The target is adenylylsulfate kinase, an enzyme of sulfate activation. The site spans several short helices and the loops next to them, and it mixes arginines and acidic residues with a few aromatic and aliphatic side chains.

Target sequence: MIVVICGPPGAGKTSIATRLRQALVLEYPTHTISLFHSDDYSRRTYERLYEEVRETGCDEIAIVDGTFYRRRWQTRFRSLSDVRVRFVYVTASLETCLARNRARAEADRIDEQGVHVVYREFSEPAADVRIDTDECSVSEAVERVVAAVRTWM

Starting binder, an 83-residue helical miniprotein: MDSEEAKKIAKKQLKILKRKAKEDPEYKEVLEEIDEKAKEYGFSPSQALYLAFLVTFELADLTGDEEIRNIPGSIELNKRLKR

Co-folded model of the target and the binder:
């Protein structure tokens, strides 16, 4: 199964994805649980992520952490026929995304105009689960995603 | 990377896009899309410049345009906008 953790920058995707992997390793000890971050790729990111996960087997759960803000990227992953793909949309208000970006270490901080552009350009996916991190903690979000994974398994 | 460095990289890319758009309809269509979206969204000049960067960076991967893809610092700027 492929679990895509998507949403605008600063919404909390990477925190949720990292803790989701930890929780799924404990709950599914016979499965291989993998985590792929879009930030680990310098070019052709969503093409390379697709190639990493397209052959995910029935005893595997691949977690993919990336914005997926282009509809083209979302559609390509949904087109996989031999593996189940599920979308978890993680969002927050623009004000929250800006505030979290300001709190990042300087090396990791995004230019605030870039946060505005990606947020406004973002096309909300048809998601299987929607998480608003203005309304719940990362821990609560992880619990909700784990509960959803149980229904998809 | 600071704001001035980011703008320099994005401006260099936009200059190349505008030059190529004179001869290639695909690049022209992308340039027109960027202009239309920036007006529709009410973007500032800096926001419009970053929109142009993101769209053009993706276009270069789709077309294999090495002149755009090899702009120094463009990979780092793209990562800073998509985290």
């Amino acid at each position: 199964m492929i679990v895509v953790i998507c949403g605008p920058p600063g919404a909390g995707k990477t925190s949720i994805a990292t803790r989701l992997r930890q929780a799924l390793v404990l709950e599914y000890p016979t499965h291989t649980i993998s985590l792929f971050h879009s930030d680990d790729y310098s070019r052709r990111t969503y093409e390379r992520l697709y190639e990493e996960v397209r052959e995910t087997g029935c005893d595997e759960i691949a977690i993919v952490d990336g914005t997926f803000y282009r509809r083209r990227w979302q559609t390509r992953f949904r087109s996989l026929s031999d593996v189940r793909v599920r979308f978890v949309y993680v969002t927050a208000s623009l004000e929250t995304c800006l505030a979290r970006n300001r709190a990042r270490a300087e090396a990791d901080r995004i230019d605030e105009q870039g946060v505005h552009v990606v947020y406004r350009e973002f096309s909300e996916p048809a998601a299987d689960v929607r998480i608003d991190t203005d309304e719940c903690s990362v821990s609560e979000a992880v619990e909700r995603v784990v509960a959803a994974v149980r229904t998809w398994m | 990377m600071d704001s001035e460095e980011a703008k320099k990289i994005a401006k260099k890319q936009l200059k190349i896009l505008k030059r190529k758009a004179k001869e290639d309809p695909e690049y022209k269509e992308v340039l027109e899309e960027i202009d239309e979206k920036a007006k529709e969204y009410g973007f500032s000049p800096s926001q419009a410049l970053y929109l142009a960067f993101l769209v053009t960076f993706e276009l270069a991967d789709l077309t294999g345009d090495e002149e755009i893809r090899n702009i120094p610092g463009s990979i780092e700027l793209n990562k800073r906008l998509k985290r």

None of these binders has been made or tested, so structures and outcomes alike are predictions. Every change is in the binder, and each mutant is built on and compared with the current lead, initially the starting design.

D61W/R69Q is predicted to bind more weakly. Binder D61, in helix 3, hydrogen-bonded to the backbone of target R44, while binder R69, in helix 4, lay against target R43. The mutant cannot be placed reliably, so its contacts are unknown, though tryptophan could not accept a hydrogen bond as aspartate does.

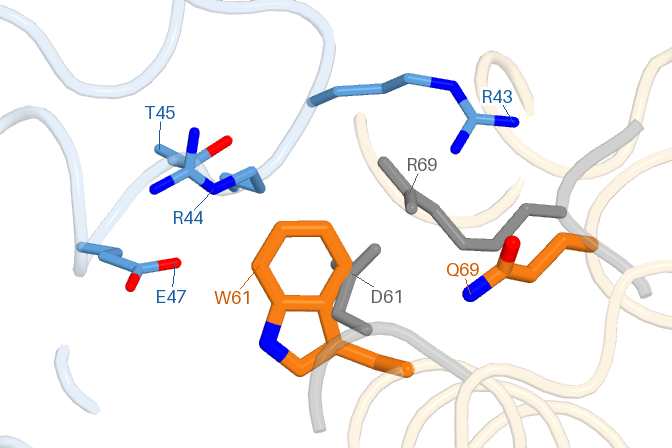
D61W/R69Q near target R43 and R44, with old side chains gray, new ones orange and target residues blue. Here and below, any dashes link polar atoms that lie close in one sampled model; the discussion ignores those that don't recur across predictions.

With E58W/R83Y, the modelled interaction gets weaker. Binder E58, in helix 3, formed salt bridges with target R70 and R72. Tryptophan still touches them but has no charge to offer, a plausible cost. At the binder's C-terminus, tyrosine rests on target R104, which arginine only grazed.

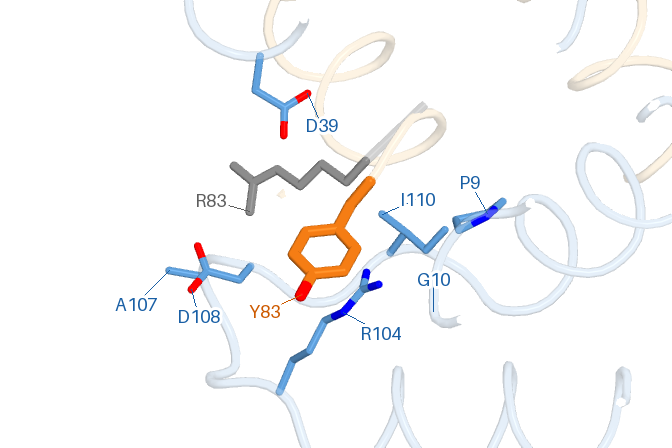
R83Y with target D39, R104 and D108.

L54P/R80V gives a large predicted loss, with no dependable binding geometry. Binder L54 only brushed target Y69, V117 and V118, and binder R80 was just as marginal at the target's 109–111 loop. Those contacts explain little, but a proline inside helix 3 may disrupt the fold.

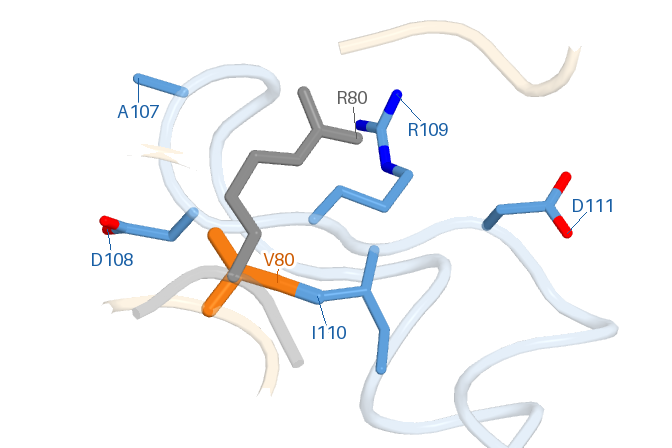
R80V beside target R109, I110 and D111.

R69Y is predicted to bind more tightly and becomes the current lead. The binder's arginine put a positive charge next to target R43. Tyrosine keeps the packing and probably helps by removing that repulsion. Nearby, binder E66 gains a salt bridge to R43.

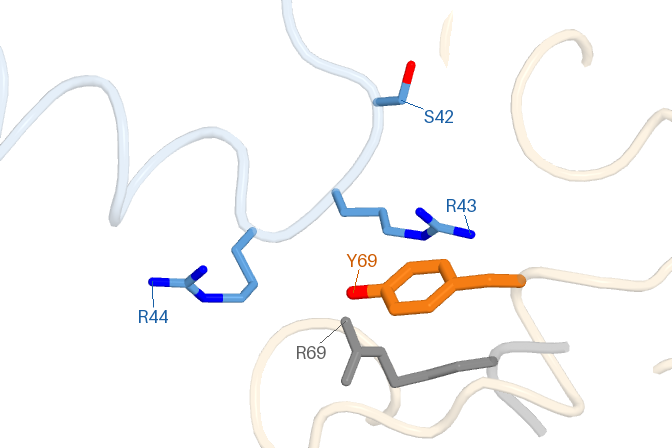
R69Y with target S42, R43 and R44.

G64D/I75E brings a predicted gain, and both changes are kept. In binder helix 5, isoleucine simply leaned on target S42, whereas glutamate hydrogen-bonds to it and forms a salt bridge with target R43. The binder's new loop aspartate only skims target R44. Position 75 looks the likelier contributor, but the pair isn't separated.

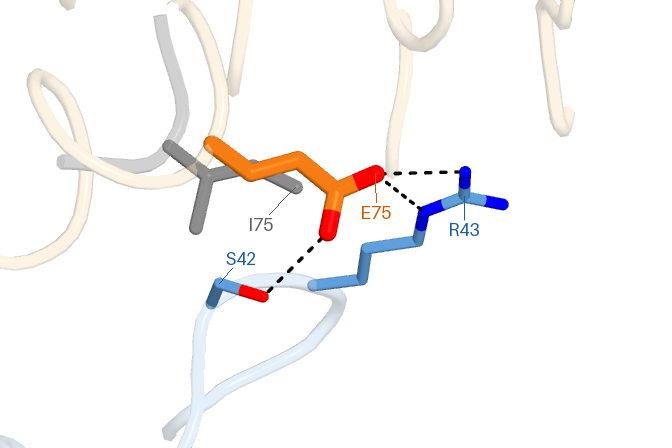
I75E with target S42 and R43.

The modelled interaction weakens with E58Y/D64W. Tyrosine at binder 58 stays against target R70 and W73 but gives up the salt bridges to R70 and R72 and a hydrogen bond to target Y69. Tryptophan at binder 64 adds packing on target R44, apparently too little to compensate.

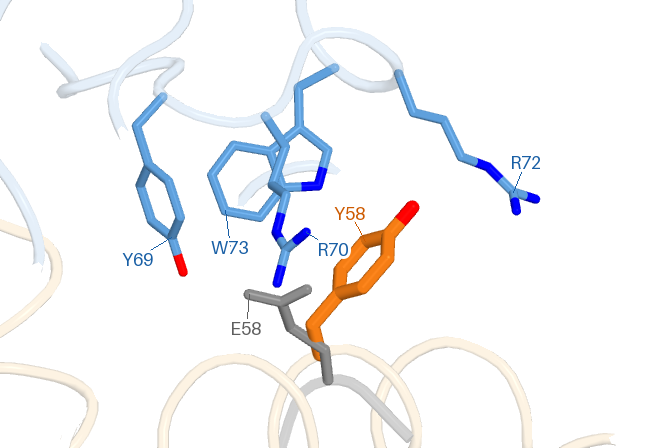
E58Y among target Y69, R70, R72 and W73.

L54I is a predicted loss. Isoleucine makes firmer contact with target Y69 than leucine did, while binder Q47 leaves target H116 and binder K82 shifts from target W73 to Y69. The contacts give no clear reason for the result.

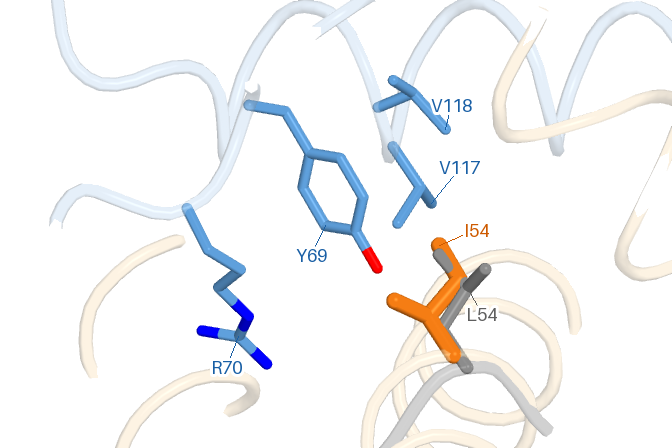
L54I with target Y69, V117 and V118.

K37V/R83D is predicted to bind far more weakly. Binder K37, in helix 2, had a salt bridge to target E121, which valine hardly reaches. In the current lead, binder R83 pairs with target D39 and D108, and aspartate there puts a negative charge beside D39 instead. Either could account for the drop.

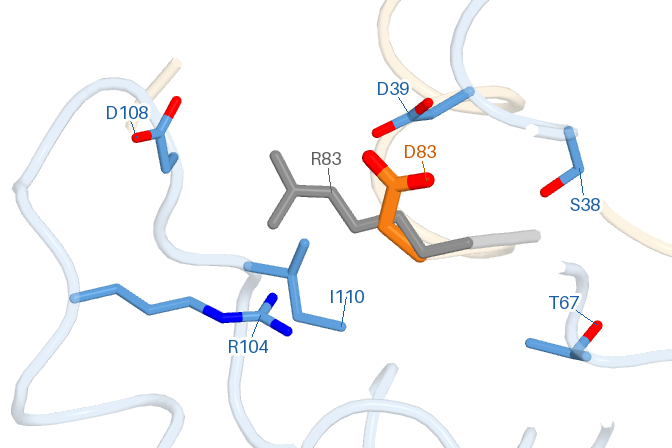
R83D with target D39, R104 and D108.

For V55L/E75D, the modelled interaction gets stronger, making this the current lead. The shorter acid at binder 75 keeps the salt bridge to target R43 but loses the hydrogen bond to target S42. Leucine at binder 55, like valine, scarcely meets target R70. Elsewhere, binder F57 settles on R43 and binder E33 pairs with R70, so the benefit may be indirect.

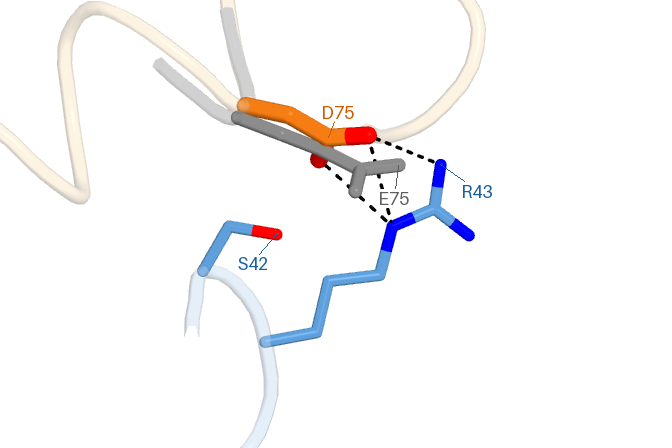
E75D with target S42 and R43.

A large predicted loss follows S46Q/L62R, and the mutant's position on the target is uncertain. Both helix 3 residues were peripheral, binder S46 near target Q113 and binder L62 near target R72. An arginine introduced beside R72 could be repelled, though that is only an inference.

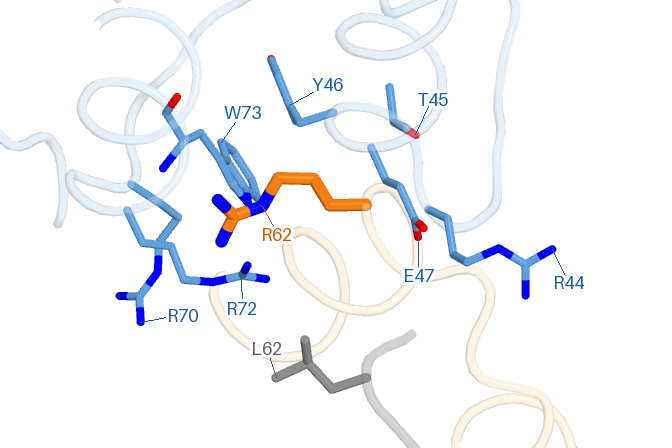
L62R laid onto the earlier design's pose, near target R70, R72 and W73.

E66A/Y69H is expected to bind more weakly. Alanine ends binder 66's faint contact with target R43. Histidine at binder 69 still lies against R43, but the backbone hydrogen bond seen with tyrosine disappears, as does binder F57's packing there. A looser fit around this arginine may be responsible.

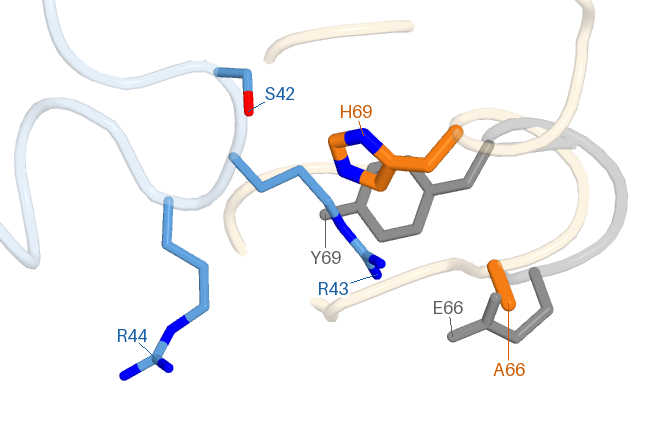
E66A/Y69H with target S42, R43 and R44.

F57L/E58I makes the modelled interaction much weaker. Binder F57 covered target S42 and R43, and leucine makes no lasting contact. Isoleucine at binder 58 touches target R70 and W73 but cannot form salt bridges. Helix 3 thus loses both aromatic packing and charge pairing.

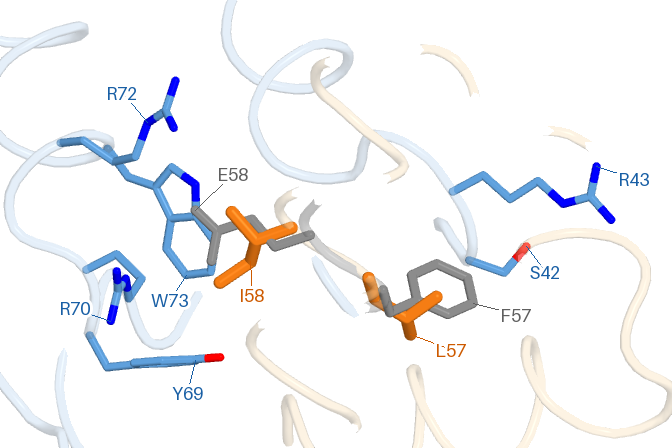
F57L/E58I with target S42, R43, R70 and R72.

S3H/Y41R leaves predicted binding about the same and is not kept. Histidine in binder helix 1 hydrogen-bonds to target D111, which serine only approached. Arginine at binder 41, in helix 2, trades tyrosine's packing on target R120 and E121 for a salt bridge to E121. Gains and losses may cancel.

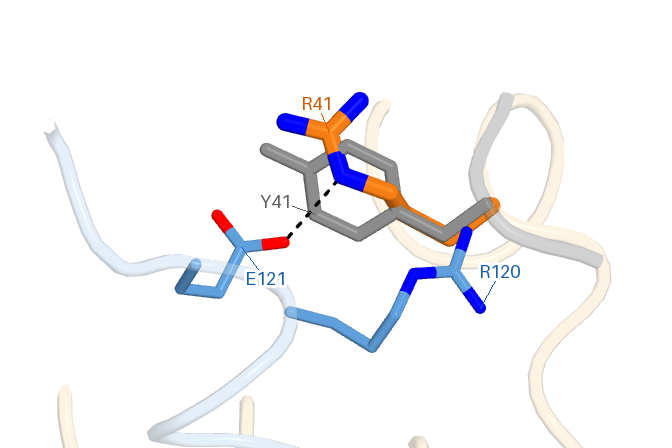
Y41R with target R120 and E121.

F43L/L81I is predicted to bind much more weakly. Binder F43, in a loop, rested on target V117 and R120, and leucine fails to hold either. Binder L81 sat against target G114, where the absence of a side chain allows close approach, but isoleucine loses that contact. Both changes seem to leave this target helix less well covered.

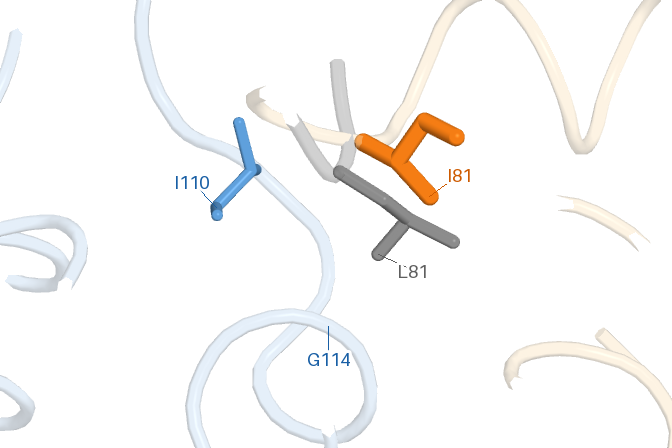
L81I with target I110 and G114.

Predicted binding barely moves with N78Q/K79N, so the current lead stays. Glutamine at binder 78 replaces a hydrogen bond to the target S42 backbone with packing. Asparagine at binder 79 touches less of the target than lysine did but preserves the hydrogen bond to the target D39 backbone, which may be the part that matters.

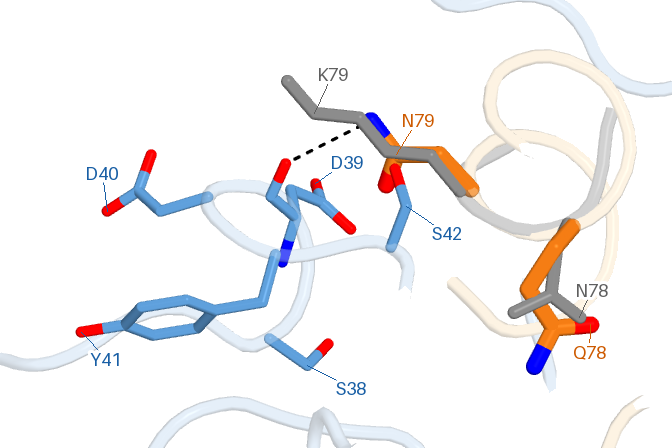
N78Q/K79N along target D39, D40, Y41 and S42.

Y41W/E58Q produces a large predicted loss. Tryptophan at binder 41 keeps contact with target R120 but drops the hydrogen bond to target E121. Glutamine at binder 58 has nearly glutamate's shape, yet loses the salt bridges and all but leaves target R70. That suggests charge matters here, although the other change may share the blame.

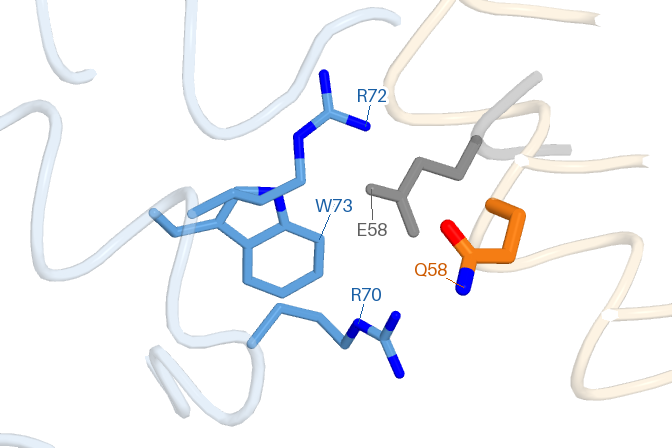
E58Q with target R70, R72 and W73.

L54I, now on a lead that includes V55L/E75D, is predicted to bind about as well and is not adopted. Isoleucine packs against target V117 this time, while binder Q47 and Y50 lose contact with it, possibly an even trade. The earlier loss suggests that this change's effect depends on its surroundings.

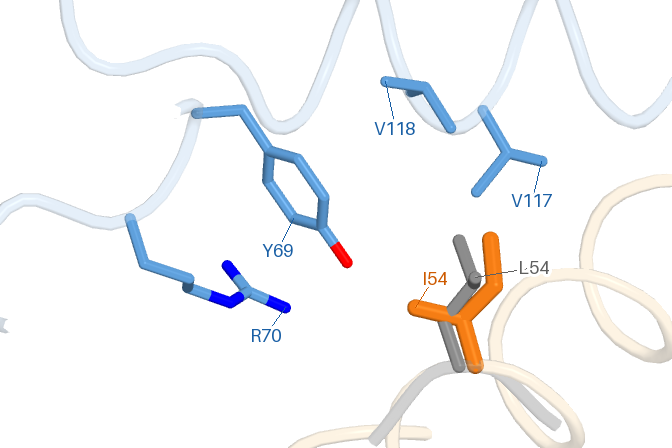
L54I beside target Y69, V117 and V118.

With Y69V/D75F, the modelled interaction gets far weaker. Both new side chains touch target R43, but binder 69 loses its backbone hydrogen bond and binder 75 its salt bridge. Binder D61 and D64 pair with R43 instead, and binder F57 comes away. Hydrophobic contact at 69 and 75 appears to be a poor substitute for the previous arrangement.

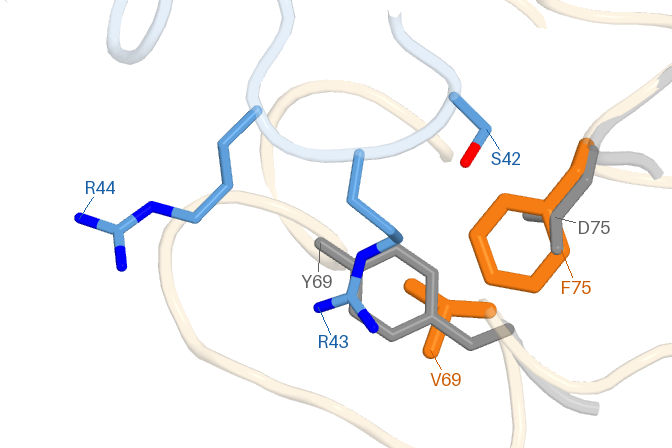
Y69V/D75F with target S42, R43 and R44.

The best design overall carries V55L/G64D/R69Y/I75D relative to the start. It is predicted to bind far more tightly, with a confidently modelled interface.

Final sequence: MDSEEAKKIAKKQLKILKRKAKEDPEYKEVLEEIDEKAKEYGFSPSQALYLAFLLTFELADLTDDEEIYNIPGSDELNKRLKR

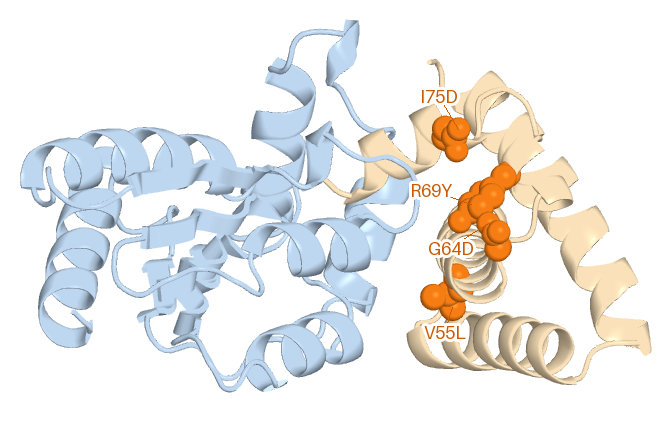
The final complex, with the target pale blue, the binder pale orange and side chains that differ from the start as orange spheres.

Against this target, the predictions favor surrounding its exposed arginines with acids and aromatic rings. Target R43 is best served by tyrosine at binder 69, a carboxylate at 75 and phenylalanine at 57, with binder D61 holding the neighboring R44 backbone. Target R70 and R72 favor glutamate at binder 58, since every mutant that replaced it was a predicted loss. The target's acidic spots suit basic partners: binder K37 for E121, and binder R83 for D39 and D108. Along the target helix from Q113 to E121, the preferred design uses binder F43, Y50, L51 and L81 for packing, with Q47 and Y41 adding hydrogen bonds.

The predictions argue against placing like charges together, trading salt bridges for bulk, shrinking the interface phenylalanines to leucine, or putting proline in helix 3. Binder positions 3, 78 and 79 look more forgiving. Most changes came in pairs, so among the gains only R69Y can be credited on its own.